Designing an antibody Fv against a HicA family toxin

An aspartate on a helix is the landmark of this site on a type II toxin-antitoxin HicA family toxin from a Bacillota bacterium. A phenylalanine, a histidine and a lysine lie nearby. Every structure and outcome here comes from prediction, and none has been measured.

Target sequence: MGEANRRDVESALHKKGFRRSNGSHRKFVFYTRGGKKTSVWTEISHGSSHRDLSEFILHKMADQCRLSYAQFRRLIECPMSREEYEGLLVQNGDVRE

Starting Fv: VH: DVQLQESGPGLVKPSQSLSLTCSVTGYSISSGDFWNWIRQFPGNKLEWMGYILSFESTVYNPSLKNRVSITRDTSKNQFFLKLNSVTAEDTARYYCTRMGEVTAYWGQGTLVTVSA VL: DIVMTQSQKFMSTSVGDRVSITCKASQNINSYLAWYQQKPGQSPKLLIYSASNRYTGVPDRFTGSGSGTDFTLTINNMKSEDLADYFCQQMKSFPLTFGAGTKLELK

The predicted pose of the binder on its target:
């Protein structure tokens, strides 16, 4: 499927180190395993929206997470672990330890 | 106050490449949303050509058969269209756009004619 | 590709009329549908996003409805400034695709 269930995506983000931020949008901010808030965040579409996230929304979220679309699917559908994801961010210079 | 303005040559010869610039003011192209190129043919048909995202992911319309590339220069707050191997069928008004889930901003569009 | 069909290329109308413009998607797009207005010599302008939500500054006489495959833009109390081309666009799947447009004309 080129789409994904909204609740499943939200749950996966939480399990992978994202925490929901305050605001009118569904913004999730990545925290390192040491608890450090990072500048990496993603936003799920607002509440007038659908149970299933569209393909274009998922591509936007992947980009925000600094991932290719394929890597993002691995993150939310698991085999990419939180540890692997954080490692990619550090390796690429998107996050500091 | 987001504004987009297209620029580039209005006349391109067949088999050459078309290159256009979108200059953006009032919003950073690194801040979010989809930065698109859309063209409108004679007869008003609209075709989405592709986009670049804030961290440089791109998606292109397969109808363009890998002739298209979209790049950006964040220091100038500009993004670019390159379309290779043009023919008369590429004659259109080319728009750059910023699209989000609940917003859409379009430039004025620039006419590009492909003619010998 | 998702084909967006606006079956009426032209519609004749009068000031004060209620006008309905239809758009049909070749497959389910939920409510991932936008409507644009384009006046001569201008770029398209967003009217409706997510099938039914008015964009900022759009008059209340513009109403979007539908979900799935069948969508309608309704203009209540048609005004002369509403004479334009109207396009639907799906935003569910790549490539993003537009309807061919419907031109409103005076009778």
């Amino acid at each position: 499927m080129g789409e994904a269930n909204r609740r499943d995506v939200e749950s996966a983000l939480h399990k992978k180190g994202f925490r929901r931020s305050n605001g009118s949008h569904r913004k999730f901010v990545f925290y390192t395993r040491g608890g450090k808030k990072t500048s990496v965040w993603t936003e799920i579409s607002h509440g007038s929206s659908h149970r299933d996230l569209s393909e274009f929304i998922l591509h936007k979220m992947a980009d925000q997470c600094r991932l290719s679309y394929a890597q993002f699917r691995r993150l939310i559908e698991c085999p990419m672990s939180r540890e692997e994801y954080e490692g990619l961010l550090v390796q690429n210079g998107d996050v500091r330890e | 106050d987001v504004q987009l303005q297209e620029s580039g040559p209005g006349l391109v010869k067949p088999s050459q490449s078309l290159s256009l610039t979108c200059s953006v003011t009032g919003y950073s192209i690194s801040s979010g949303d989809f930065w698109n190129w859309i063209r409108q043919f004679p007869g008003n048909k609209l075709e989405w050509m592709g986009y670049i995202l804030s961290f440089e992911s791109t998606v292109y319309n397969p109808s363009l058969k890998n002739r298209v590339s979209i790049t950006r220069d964040t220091s100038k707050n500009q993004f670019f269209l390159k379309l290779n191997s043009v023919t008369a069928e590429d004659t259109a008004r080319y728009y750059c756009t910023r699209m989000g889930e609940v917003t859409a901003y379009w430039g004025q569009g620039t006419l590009v004619t492909v003619s010998a | 590709d998702i084909v967006m069909t606006q079956s009426q290329k032209f519609m004749s109308t009068s000031v004060g009329d209620r006008v309905s413009i239809t758009c049909k998607a070749s497959q389910n797009i939920n409510s991932y549908l936008a409507w644009y207005q384009q006046k001569p010599g201008q770029s398209p302008k967003l009217l409706i996003y997510s099938a039914s939500n008015r964009y900022t500054g759009v008059p209340d006489r513009f109403t979007g409805s539908g979900s799935g495959t069948d969508f309608t833009l309704t203009i209540n109390n048609m005004k002369s400034e509403d004479l334009a081309d109207y396009f639907c666009q799906q935003m569910k799947s790549f490539p993003l695709t537009f309807g061919a447009g419907t031109k409103l004309e005076l009778k």

Numbering is sequential along each chain. Binder residues are marked VH or VL, and unmarked residues are the target's. At the start, CDR-H2 gathers around the aspartate, D63, while CDR-H1 meets F56 and K60, and CDR-L3 lies along E55, F56 and H59. Each trial is compared with the baseline, the best design so far.

Q: In CDR-L3, VL M91 packs on F56 and VL S93 grazes E55. What do the swaps VL M91R and VL S93K do?

A: The modelled interface improves, and both enter the baseline. The arginine only brushes S54 and F56, but the lysine packs on E3 and E55, and VH Y51 gains a hydrogen bond to H59. Positive charge probably suits this acidic patch, though neither swap is tested alone.

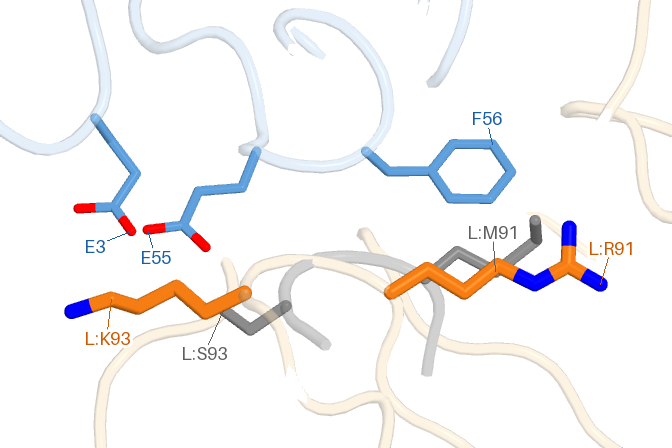
VL M91R and VL S93K near E3, E55 and F56, with old side chains gray, new ones orange and target residues blue. These views use one predicted model apiece and draw its polar contacts as dashes; some don't hold up in repeat predictions, and the text doesn't count them.

Q: VH F55 in CDR-H2 packs on D63, Q64 and R66, and its backbone bonds to D63. How does VH F55R fare?

A: The modelled interface holds level, so the baseline stays. Arginine keeps the backbone bond but loses Q64 and brings like charge close to R66. That bond may matter more than the ring.

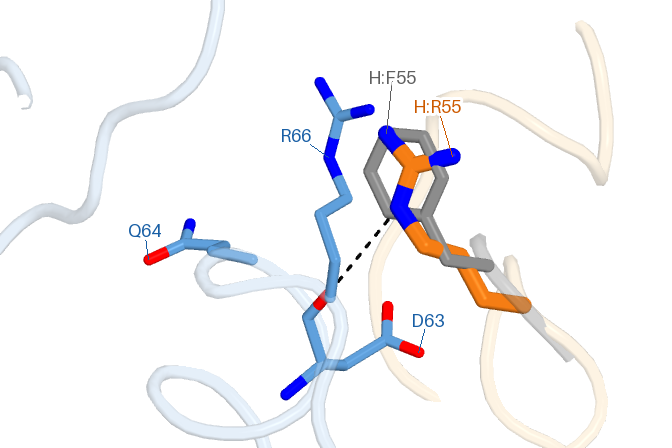
VH F55R with D63, Q64 and R66.

Q: VH Y51 bonds to H59, VH L53 packs on D63, VL S50 grazes G47, and VL F94 covers E55, F56 and H59. What follows from VH Y51P, VH L53Y, VL S50Q and VL F94M together?

A: The modelled interface deteriorates sharply, and all are dropped. The pose shifts, proline makes no steady contact, methionine packs only on H59, and the salt bridge from VH D33 to K60 breaks. Losing the rings beside H59 plausibly contributes, but blame cannot be divided.

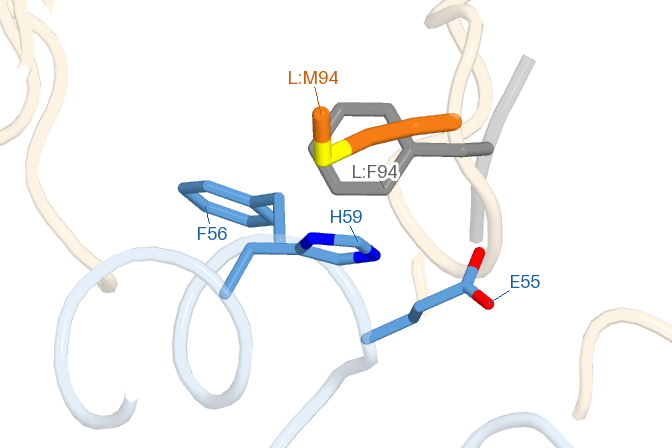
VL F94M with E55, F56 and H59.

Q: VH F55 rests on D63, Q64 and R66, and VL F94 on E55, F56 and H59. What if each gains a hydroxyl, through VH F55Y and VL F94Y?

A: The pair is set aside, because the modelled interface deteriorates. Both rings keep their contacts and VH Y55 adds a hydrogen bond to R66, yet VH Y51 loses its bond to H59. A hydroxyl near H59 may be disruptive, although the contacts give no clear explanation.

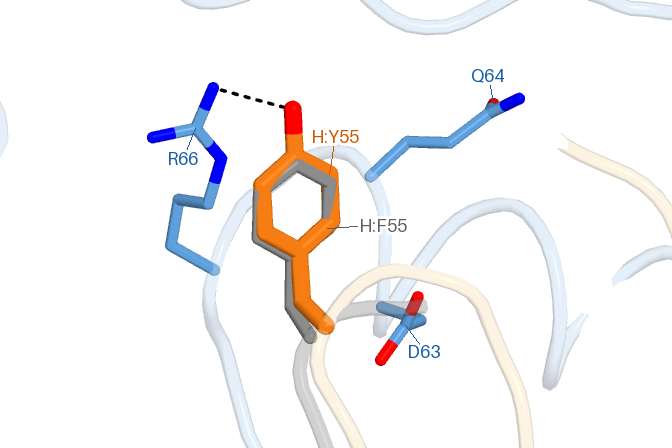
VH F55Y with D63, Q64 and R66.

Q: VH L53 packs on D63. What does VH L53Y do alone?

A: The modelled interface deteriorates, and leucine stays. Tyrosine reaches K60 as well as D63, but VH D33 loses its salt bridge to K60 and VH S57 its backbone bond to D63. The larger side chain seems to unsettle its neighbours.

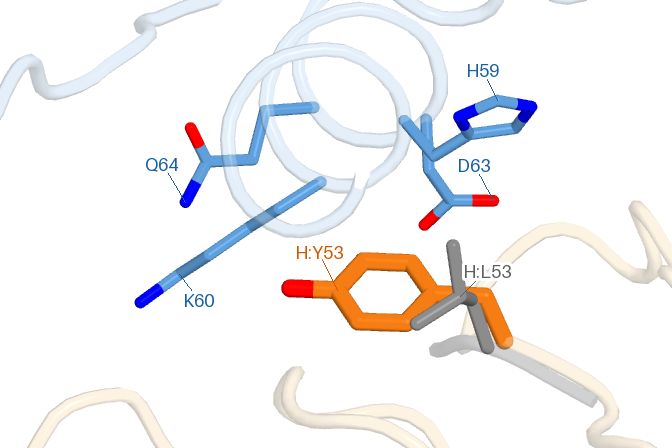
VH L53Y with H59, K60, D63 and Q64.

Q: VH S57 hydrogen-bonds to D63, while VL Y32 in CDR-L1 bonds to the D52 backbone and packs on S54 and I57. How do VH S57D and VL Y32R compare?

A: A large deterioration in the modelled interface rules the pair out. Arginine keeps the D52 bond and forms a salt bridge with E3, but leaves I57. Aspartate loses the bonds to D63, as might be expected of one acid facing another. Either swap could contribute.

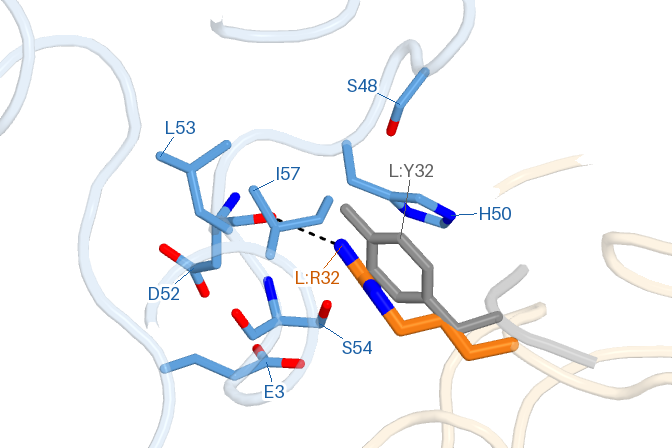
VL Y32R with E3, H50, D52, S54 and I57.

Q: VH L53 sits against D63, and VL R91 brushes S54 and F56. What happens with VH L53K and VL R91Y?

A: The modelled interface deteriorates severely, and neither is kept. The Fv finds no reliable placement, so there are no new contacts to interpret. Offering D63 an opposite charge is apparently not enough in this combination.

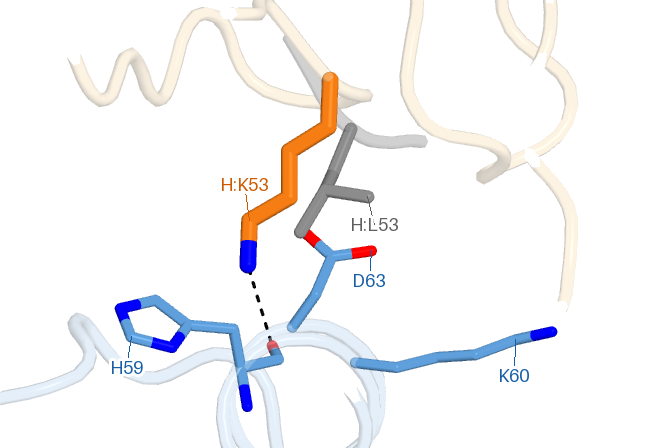
VH L53K with H59, K60 and D63.

Q: VL K92 packs on E3 and S54 and pairs backbone to backbone with E55. What comes of VL K92T plus VH L53Y, which replaces the leucine on D63?

A: The baseline stands, as the modelled interface deteriorates. Threonine keeps the backbone bond but gives up E3 and S54. The K60 salt bridge goes too, as with VH L53Y alone, so the tyrosine could account for the decline.

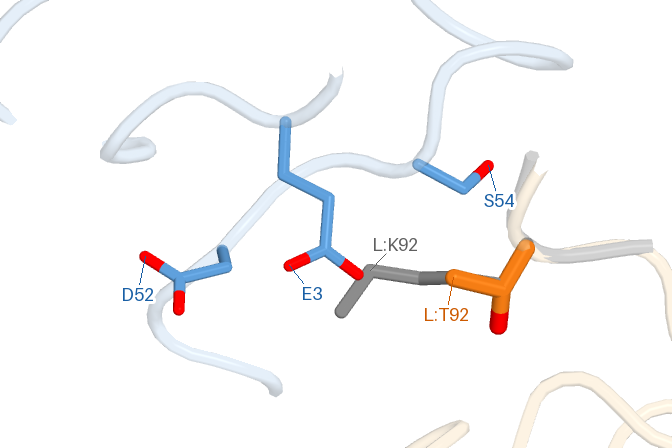
VL K92T with E3, D52 and S54.

Q: VH D33 pairs with K60, VH F55 meets D63, Q64 and R66, VL Y32 meets D52, S54 and I57, and VL L96 packs on F56. What about VH D33S, VH F55D, VL Y32E and VL L96H?

A: The modelled interface deteriorates greatly, and the set is discarded. No dependable pose emerges. Trading hydrophobic side chains for polar ones while removing a salt bridge may disturb too much at once.

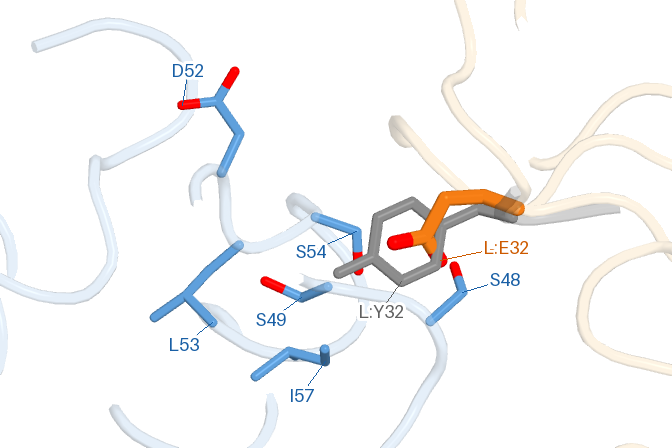
VL Y32E, laid onto the earlier design's pose, with D52, S54 and I57.

Q: VH S54, VH F55 and VH S57 all bond to D63, while VL S31 has no steady partner. What results from VH S54Y, VH F55E, VH S57H and VL S31Q?

A: The modelled interface is much the same, and the baseline is retained. Glutamate forms a salt bridge with R66, histidine bonds to the L67 and S68 backbone, and glutamine packs on H50. All three VH positions still bond to D63, which may explain the tolerance.

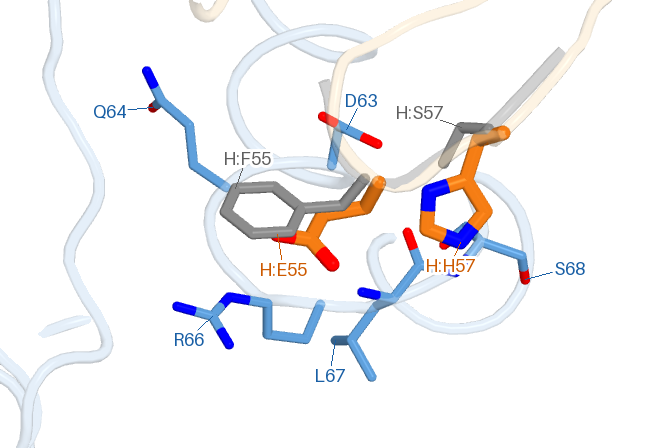
VH S57H and VH F55E with D63, Q64, R66, L67 and S68.

Q: VL L96 in CDR-L3 packs on F56. What is the effect of VL L96V?

A: Little changes in the modelled interface, and leucine remains. The shorter valine hardly reaches F56, suggesting that this contact is a minor one.

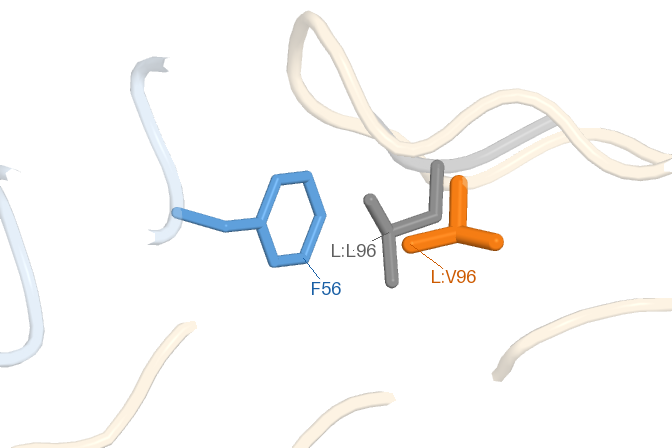
VL L96V with F56.

Q: VH G100 in CDR-H3 only skims F56. Where does VH G100N lead?

A: The modelled interface improves, and the swap joins the baseline. Asparagine also just skims F56, so its own contacts do not explain the gain. Elsewhere, the VH G32 backbone bonds to K60 and VH Y51 packs on H59, perhaps because the loops settle differently.

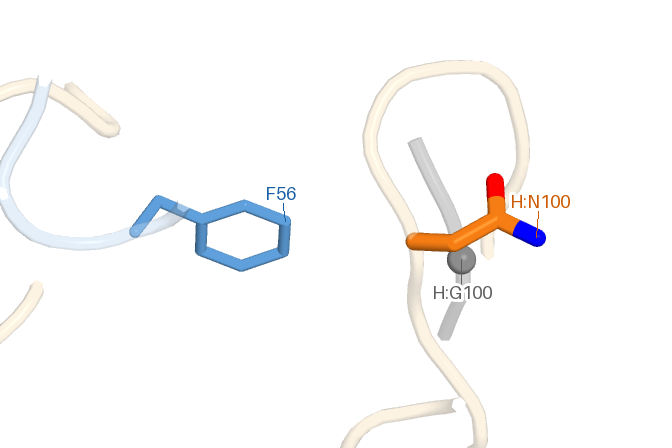
VH G100N with F56.

Q: VH G32 bonds to K60 through its backbone, VH F55 and VH S57 hold D63, and VL N30 packs on H50. What do VH G32D, VH F55H, VH S57N and VL N30T bring?

A: All are carried forward, since the modelled interface improves. Aspartate packs on K60 and bonds to Q64, despite lying near the like-charged D63. Histidine bonds to D63 and R66, asparagine keeps D63 and adds the L67 backbone, and threonine stays on H50. The richer hydrogen bonding probably helps, but the credit belongs to the group.

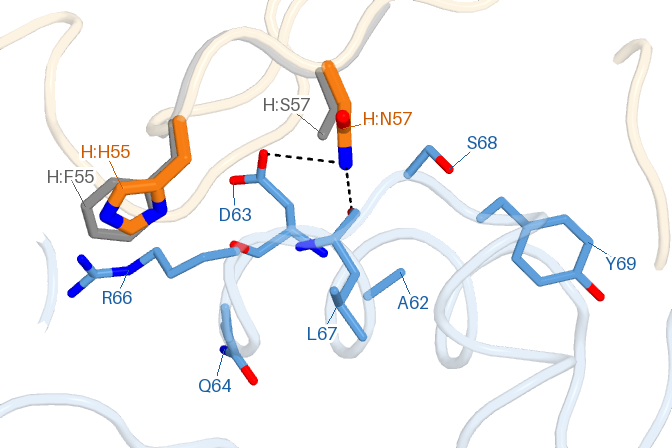
VH F55H and VH S57N with D63, Q64, R66 and L67.

Q: VL S31 now lightly touches H50. How does VL S31G turn out?

A: With the modelled interface essentially unchanged, serine stays. Glycine touches H50 just as lightly, so this side chain appears to contribute little.

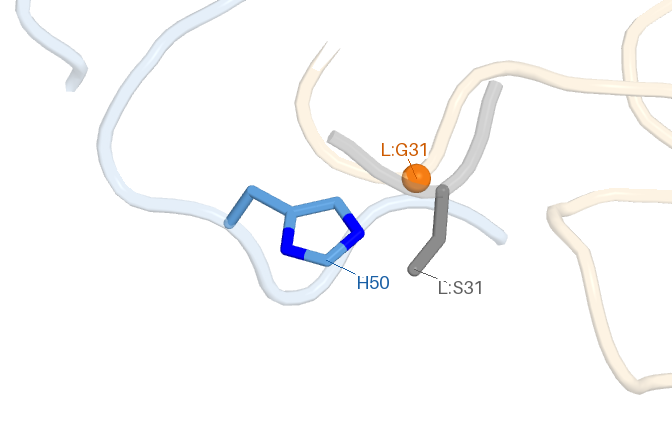
VL S31G with H50.

Q: VH N100 grazes F56 and K60, while VL Y32 packs on H50, S54 and I57 and bonds to the D52 backbone. What do VH N100H and VL Y32F change?

A: The modelled interface deteriorates steeply, and both are rejected. Histidine packs on H46 instead, and phenylalanine loses I57 and the D52 bond. The missing hydroxyl is a plausible cause, but the histidine may share the blame.

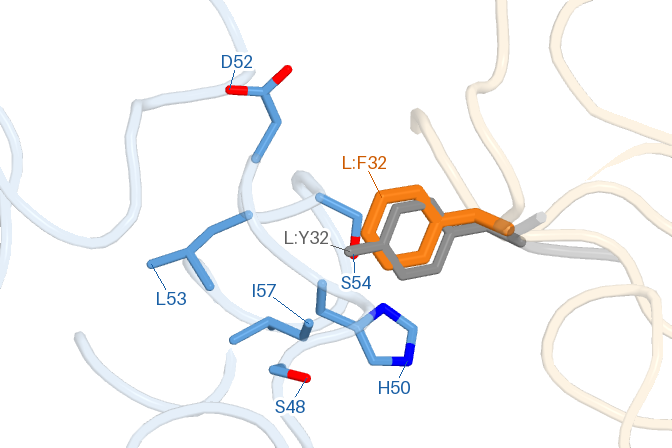
VL Y32F with H50, D52, S54 and I57.

Q: VH E56 grazes D63, and VL F94 packs on E55, F56 and H59. What happens on shortening both, with VH E56D and VL F94V?

A: Neither is adopted, for the modelled interface deteriorates. Aspartate still grazes D63, while valine keeps only its backbone bond to E55. VH F34 and VH Y51 also lose H59, which suggests that the missing ring helped organize this patch.

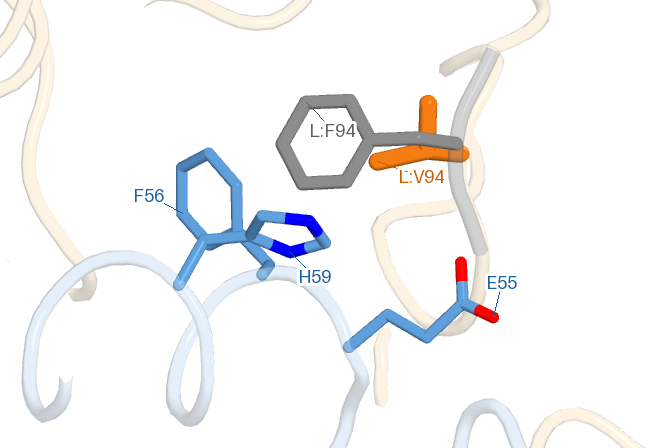
VL F94V with E55, F56 and H59.

Q: VH F34 in CDR-H1 packs on F56, H59 and K60. What does VH F34L do?

A: The modelled interface deteriorates heavily, so phenylalanine stays. Leucine retains F56 and K60 but misses H59, while VH N57 stops packing on D63 and VH E101 loses its bond to S45. The broad ring probably helps seat the surrounding loops.

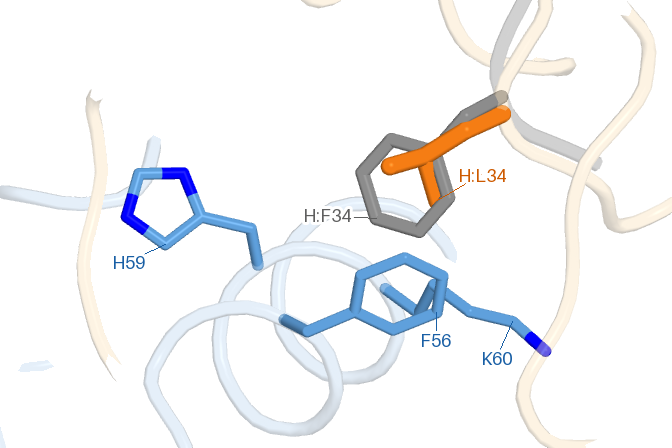
VH F34L with F56, H59 and K60.

The best design overall carries VH G32D, VH F55H, VH S57N, VH G100N, VL N30T, VL M91R and VL S93K. Its interface is predicted with confidence and is far better than the starting model's.

Final Fv: VH: DVQLQESGPGLVKPSQSLSLTCSVTGYSISSDDFWNWIRQFPGNKLEWMGYILSHENTVYNPSLKNRVSITRDTSKNQFFLKLNSVTAEDTARYYCTRMNEVTAYWGQGTLVTVSA VL: DIVMTQSQKFMSTSVGDRVSITCKASQNITSYLAWYQQKPGQSPKLLIYSASNRYTGVPDRFTGSGSGTDFTLTINNMKSEDLADYFCQQRKKFPLTFGAGTKLELK

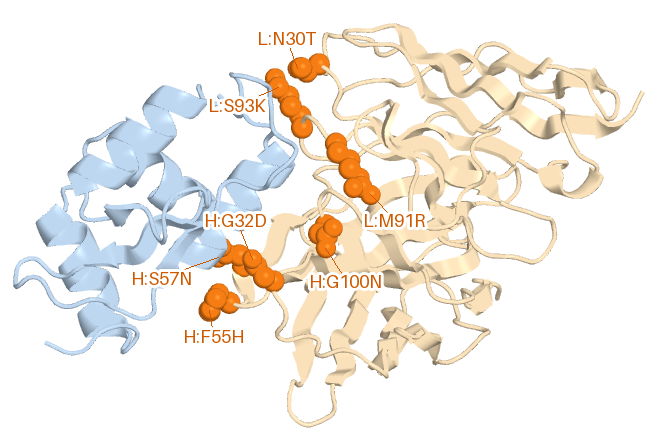
The final complex, with the target pale blue, the binder pale orange and side chains that differ from the start as orange spheres.

The predictions favor aromatic cover over F56 and H59, from phenylalanines at VH 34 and VL 94 and tyrosine at VH 51. Around D63 they favor leucine at VH 53 and hydrogen bonds from VH 54, 55 and 57, with histidine and asparagine at the last two in the best design. That design also places acids beside K60 at VH 32 and 101, asparagine at VH 100, tyrosine at VL 32 to reach the D52 backbone, and basic side chains at VL 91 to 93, in the loop facing E3 and E55.

The clearest swaps to avoid are leucine at VH 34 and tyrosine at VH 53, each unfavorable alone. Evidence from combined swaps also cautions against an acid at VH 57 and against replacing VL Y32 or VL F94.